# A nanobody against Cmr5, one interface position at a time

## The starting design

The starting design is a 115-residue nanobody that sits against a largely helical face of its target, the CRISPR type III-B/RAMP module-associated protein Cmr5 from a Candidatus Bathyarchaeota archaeon. All structures and binding outcomes here are computed predictions, with no laboratory measurement behind them.

Target: MSLKKMEKSGNSKFVDPRLLSNVFQHILSRRFADAERSIDELEVKIRERGYSEFASGFICALKGIVLMYRAGEQDTFISKLDLNNASMLKRYYREFLEHSKNKLHADYDCGYFSALAEFVHFALKNVDKKG

Starting nanobody: QVQLVESGGGLVQAGGSLRLSCAASGFTLEPLTMAWYRQAPGKEREWVAAIVVAVNFIKYADSVKGRFTISRDNAKNTVYLQMNSLKPEDTAVYYCYVKDDDEYWGQGTQVTVSA

Structure prediction before any mutation:
């Protein structure tokens, strides 16, 4: 995996930041059907630009987040995540971001961690606005 | 205080198996990553296998895929490395690695694989 792929993934060229923010807002508002539709729309737009393993991992992570929230299972990442705890969100953000840029990871894994990083970053920005 | 206690190393013939254990204690924060590294004589320490704890994501170095299995016991905060189909090139000191906000290393356990 090259740094060029990471730059694309962190840029609006890869994903429309407004569409991504809508996905996360639907998830956090527990509007899971709307979140799923927004993920489907995002997936279509990404695939119009061509298939990539990064994109596949990214989409997989987004769908996984919705599933974890919808199911309400105990002892999952989502059940343990405190959306009002900035230091916890910073710990996860740094870890996921590091993995998303790790050149030893396959592109799919980089995409997977990139989506997780974007989600916790979105949550962290909401805490910063409140504080 | 943080302690990492490794065990399970030893001498084994090629094709054999060993199971390494690393008991981690003294952490005040949930670990972020638990991993195994190894260092052969005259070489740099290299990553072998890792678990990203929050999401139970597991990854292996290409040289050990299909032969080694990393796992953890959440109740005991212990990480394992099951090593099967061992080869002489797997001979190394194996180090347990645990990360929370800081990085912690075990003292290492020797694995020697004879031809």
């Amino acid at each position: 995996m090259s740094l060029k792929k990471m730059e694309k993934s962190g840029n609006s060229k890869f994903v429309d930041p407004r569409l991504l923010s809508n996905v996360f807002q639907h998830i956090l508002s527990r509007r899971f059907a709307d979140a799923e539709r927004s993920i489907d729309e995002l997936e279509v737009k990404i695939r119009e630009r061509g298939y990539s393993e990064f994109a596949s991992g990214f989409i997989c992570a987004l769908k996984g987040i919705v599933l974890m929230y919808r199911a309400g299972e105990q002892d999952t990442f989502i059940s343990k995540l405190d959306l009002n705890n900035a230091s916890m969100l910073k710990r996860y953000y740094r870890e996921f971001l590091e993995h998303s840029k790790n050149k030893l990871h396959a592109d799919y894994d980089c995409g997977y961690f990139s989506a997780l990083a974007e989600f916790v970053h979105f949550a962290l920005k909401n805490v910063d606005k409140k504080g | 205080q943080v302690q990492l206690v490794e065990s399970g190393g030893g001498l084994v013939q090629a094709g054999g198996s060993l199971r390494l254990s690393c008991a981690a204690s003294g952490f005040t924060l949930e670990p972020l990553t638990m991993a195994w590294y190894r260092q052969a004589p005259g070489k740099e320490r290299e990553w072998v296998a890792a678990i990203v704890v929050a999401v139970n994501f597991i990854k292996y170095a290409d040289s050990v895929k299909g032969r080694f299995t990393i796992s953890r016991d959440n109740a005991k905060n212990t990480v394992y490395l099951q090593m099967n189909s061992l080869k002489p090139e797997d001979t190394a000191v194996y180090y347990c690695y645990v990360k929370d906000d800081d990085e912690y290393w075990g003292q290492g356990t020797q694995v020697t694989v004879s031809a």

Numbering runs sequentially along each chain, without an antibody scheme. In CDR1, L29 and L32 lie against the target's R91, T33 hydrogen-bonds to its E95, and E30 pairs with its K80. In CDR2, V52, A54, V55 and F57 cover a hydrophobic patch that includes the target's F77, Y92, F96, F113 and L116, while K59 pairs with its D109. CDR3 adds salt bridges through K99 and D101.

Each round makes substitutions in the template, the best design so far, and is judged against it.

## The charged residues of CDR3

Round 1 tries K99E, and the prediction, in a word, is worse. The binder's K99 forms salt bridges with the target's E95 and E98. Glutamate puts a negative charge beside these acids, plausibly turning attraction into repulsion. The variant has no reliable pose, so its new contacts are unknown.

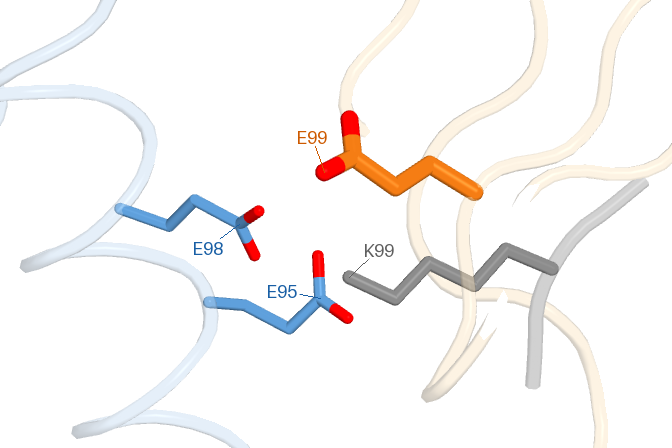
K99E beside the target's E95 and E98, with the old side chain in gray, the new one in orange and target residues in blue. Each close-up shows one of several predicted models, with close polar atoms joined by dashes; the text counts only contacts that most of the models share.

In round 2, D101I has lower predicted affinity than the template. The binder's D101, in CDR3, pairs with the target's R91, and isoleucine has no charge to offer that arginine. Losing the pair is a reasonable explanation, though the variant cannot be placed with confidence.

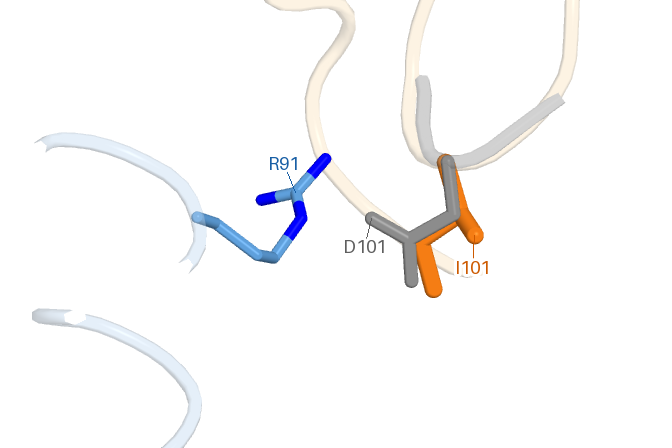
D101I near the target's R91, with the variant laid onto the earlier design's pose.

## Contacts in CDR1 and CDR2

Round 3 combines E30P/F57L, which the model says likely diminishes binding. In CDR1, E30 has a salt bridge to the target's K80 and a backbone hydrogen bond to its R91. In CDR2, F57 rests on the target's D109 and F113. Proline removes a charge and constrains the backbone, while leucine gives up an aromatic ring. No dependable pose emerges, and either change could be responsible.

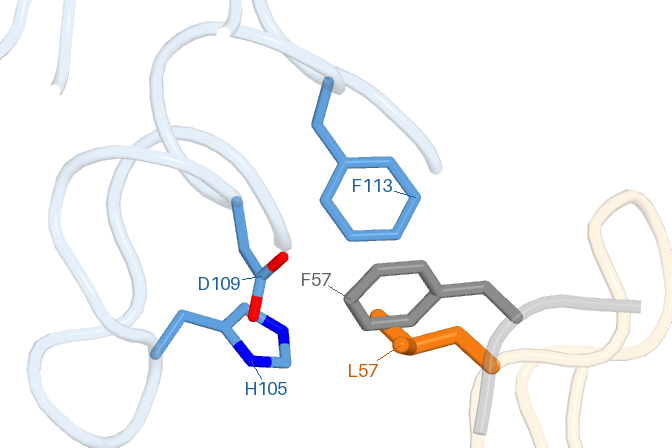
F57L with the target's H105, D109 and F113.

Round 4 brings V52T/A54S, best summed up as worse in the prediction. These CDR2 residues meet target rings: V52 touches H99 and F113, and A54 touches F77, Y92 and F96. Both substitutions introduce a hydroxyl, which is costly to bury without a partner. That may be the trouble, but the pose is uncertain and their effects cannot be separated.

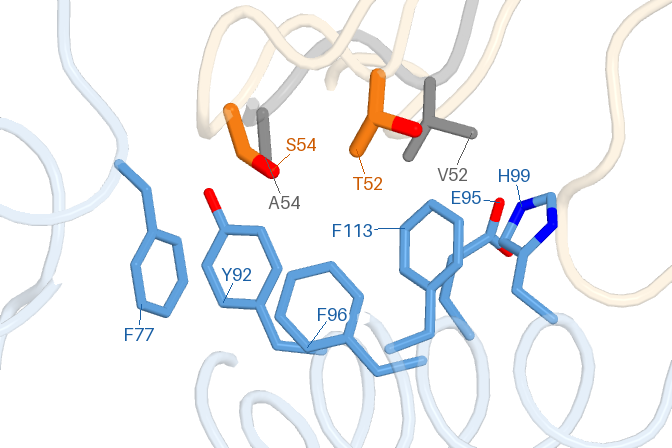
V52T/A54S among the target's F77, Y92, E95, F96, H99 and F113.

## Facing the target's R91 and K80

Round 5 tests D101G, and computed affinity falls below the template's. Glycine removes the CDR3 side chain that pairs with the target's R91, and the model finds no convincing placement. Since a tiny residue loses ground as isoleucine does, missing charge is a likelier cause than crowding.

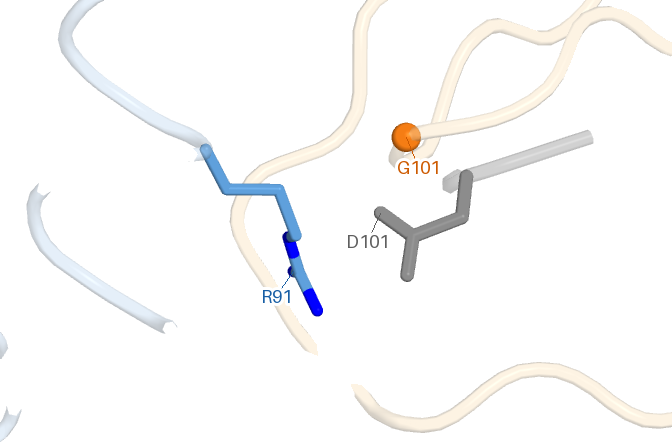
D101G next to the target's R91.

Round 6 makes D101P, which is expected to weaken binding. Proline also lacks the charge to pair with the target's R91, and the pose is again unresolved. Flexible, bulky and rigid replacements all do worse, suggesting that the starting design depends on the acid here.

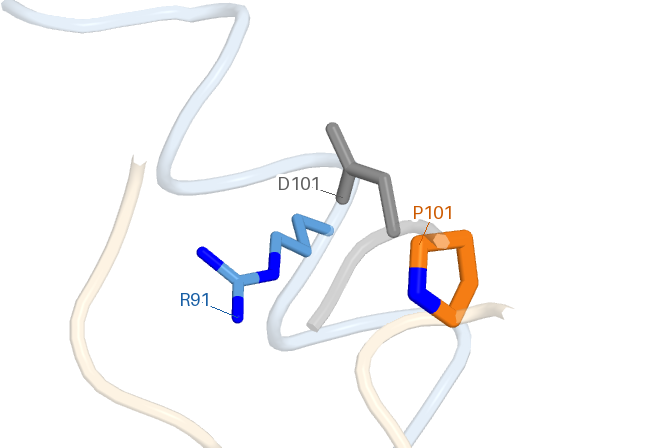
D101P next to the target's R91.

For E30Q in round 7, the one-word forecast is worse. Glutamine keeps roughly the shape of this CDR1 glutamate but cannot form its salt bridge with the target's K80. The backbone bond to R91 needs no particular side chain, so lost charge is the natural suspect, though there is no trustworthy pose to check.

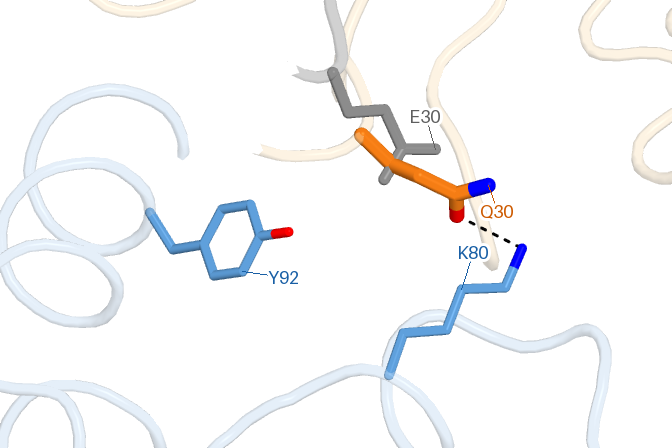
E30Q with the target's K80 and Y92.

## CDR2 and the aromatic patch

In round 8, V55M comes out lower in predicted affinity. The binder's V55 nestles against the target's F77, F96 and L116. Methionine is also hydrophobic, but longer, unbranched and more flexible. It yields no secure pose, and the contacts alone do not explain the loss.

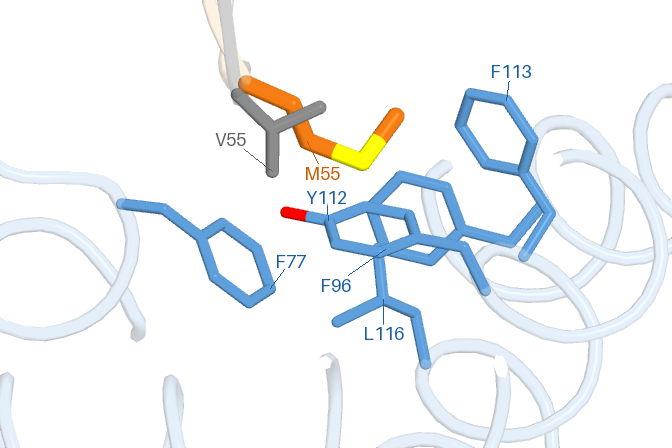
V55M, laid onto the earlier design's pose, with the target's F77, F96, Y112, F113 and L116.

Round 9 tries V55P, which likely reduces binding according to the model. Proline's ring may distort CDR2 or fill the space by the target's F77, F96 and L116 poorly. The placement is too uncertain to say, and the starting design remains the template.

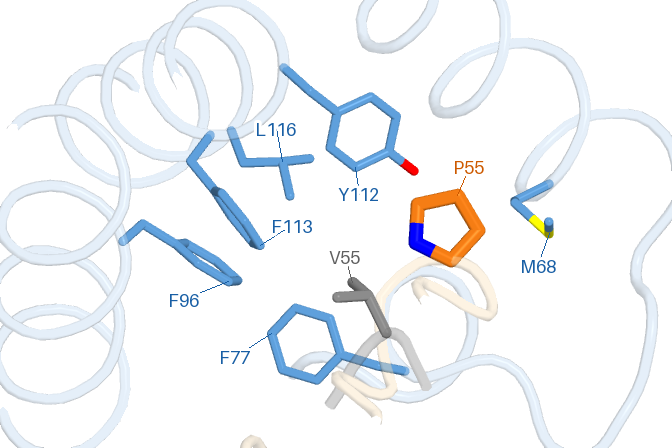
V55P with the target's M68, F77, F96, Y112, F113 and L116.

Round 10 pairs A54I/D100S, and the predicted verdict is better. In CDR2, I54 keeps alanine's contacts with the target's F77, Y92 and F96 and also reaches K80. In CDR3, D100 only grazes the target's R91, whereas S100 hydrogen-bonds to it. Fuller packing and the new bond could each help, and neither is tested alone. Both substitutions enter the template.

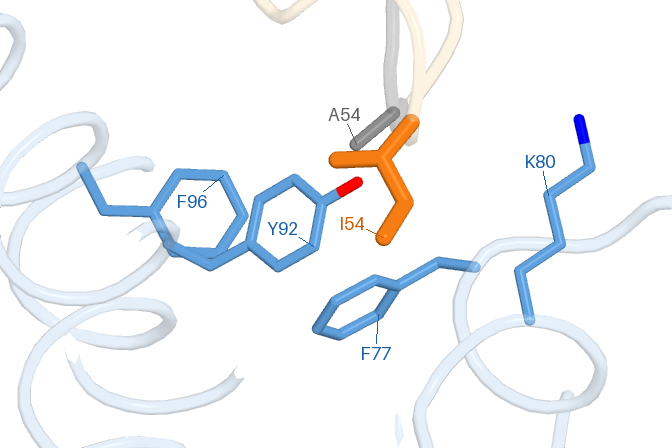
A54I among the target's F77, K80, Y92 and F96.

In round 11, F57W gives predicted affinity similar to the template's. Tryptophan retains this CDR2 position's packing against the target's D109 and F113, reaches H105 and adds a hydrogen bond to D109. The larger ring evidently fits, but its extra contacts bring no clear gain, so F57 stays.

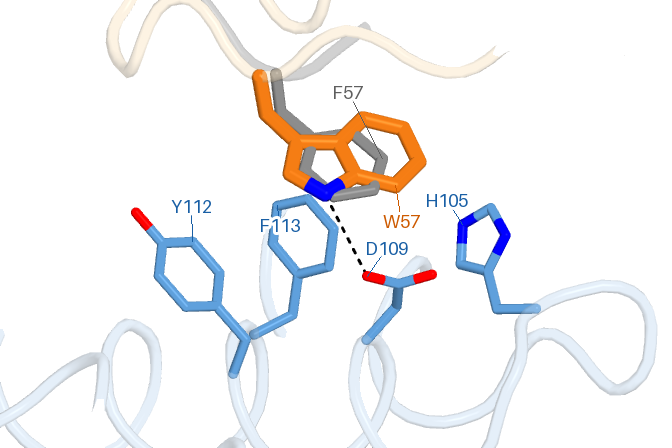
F57W with the target's H105, D109, Y112 and F113.

Round 12 makes V55L, which the model expects to enhance binding. In the current template, V55 touches only the target's F77 and F96. Leucine keeps both and extends to F113 and L116, probably filling the hydrophobic patch more completely. Its branched shape may suit the site better than methionine or proline, although those were tried before A54I/D100S. L55 is carried forward.

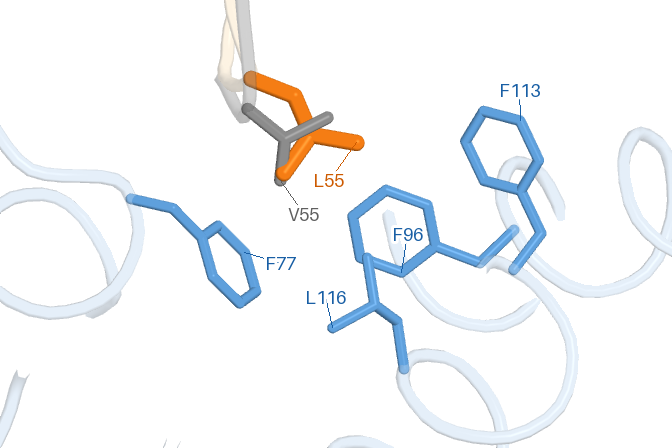
V55L against the target's F77, F96, F113 and L116.

## The flanks of the patch

Round 13 tests E30D, and the word for its predicted effect is neutral. In this template, CDR1's E30 no longer pairs with the target's K80 and holds only the backbone hydrogen bond to R91. The shorter aspartate preserves that bond and the negative charge, which may be why little changes. The template keeps E30.

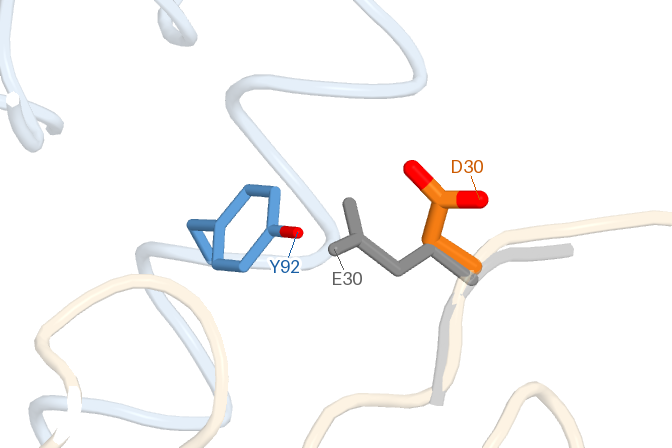
E30D near the target's Y92.

In round 14, L32W leaves predicted affinity far below the template's. This CDR1 leucine fits against the target's R91, Y92 and E95. Tryptophan is much bulkier and probably cannot occupy that space without displacing its neighbours, though no credible pose is available to show a clash. L32 stays.

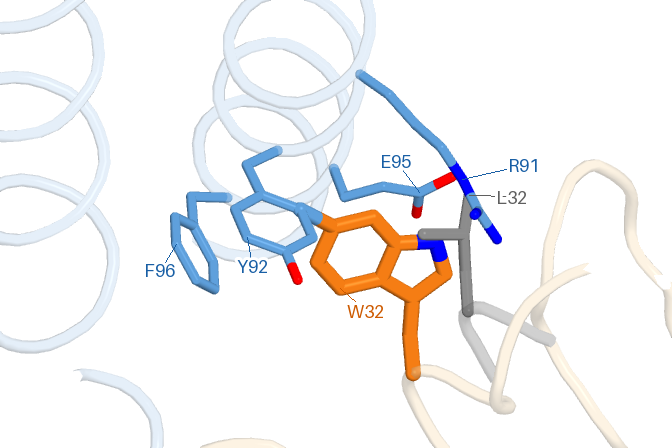
L32W with the target's R91, Y92, E95 and F96.

Round 15 tries K59L, which the model says likely strengthens binding. This CDR2 position trades a salt bridge with the target's D109 for packing against H105, D109 and F113. Elsewhere, the binder's T33 gains a hydrogen bond to H99, its framework residue W47 meets H105, and its F57 reaches Y112. Leucine seems to let the surfaces settle closer, outweighing the lost charge pair, and it is kept.

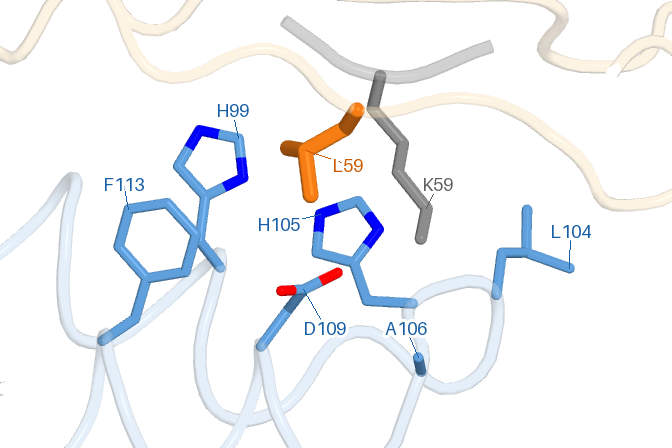
K59L with the target's H99, L104, H105, A106, D109 and F113.

## The resulting interface

The best design carries A54I/V55L/K59L/D100S. It is predicted to bind far better than the start, with moderate confidence in the modelled interface.

Final nanobody: QVQLVESGGGLVQAGGSLRLSCAASGFTLEPLTMAWYRQAPGKEREWVAAIVVILNFILYADSVKGRFTISRDNAKNTVYLQMNSLKPEDTAVYYCYVKSDDEYWGQGTQVTVSA

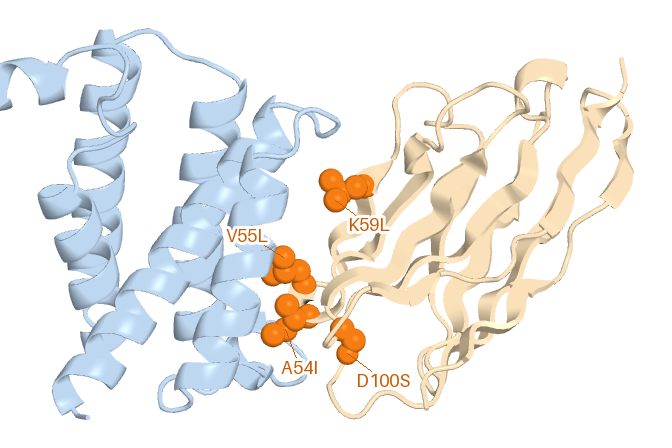
The final complex, with the target in pale blue, the binder in pale orange and the side chains that differ from the start as orange spheres.

The predictions favor hydrophobic coverage of the target's F77, Y92, F96, F113 and L116. The binder supplies it through V52, I54, L55 and an aromatic ring at 57, with L59 and W47 extending toward the target's H105 loop. Leucine at 55 and 59 has the clearest support, since each is tested alone.

Around that core, they favor a positive K99 facing the target's E95 and E98, T33 bonding to its E95 and H99, and a leucine-sized residue at 32. The binder's S100 bonds to the target's R91, though its benefit is not separable from that of I54. Acids at binder positions 30 and 101 are worth keeping, even though their starting salt bridges are absent from the final interface.

The predictions argue against reversing the charge at 99, neutralizing 30 or 101, placing tryptophan at 32, adding hydroxyls at 52 and 54 together, and using proline or, at least in the starting design, methionine at 55.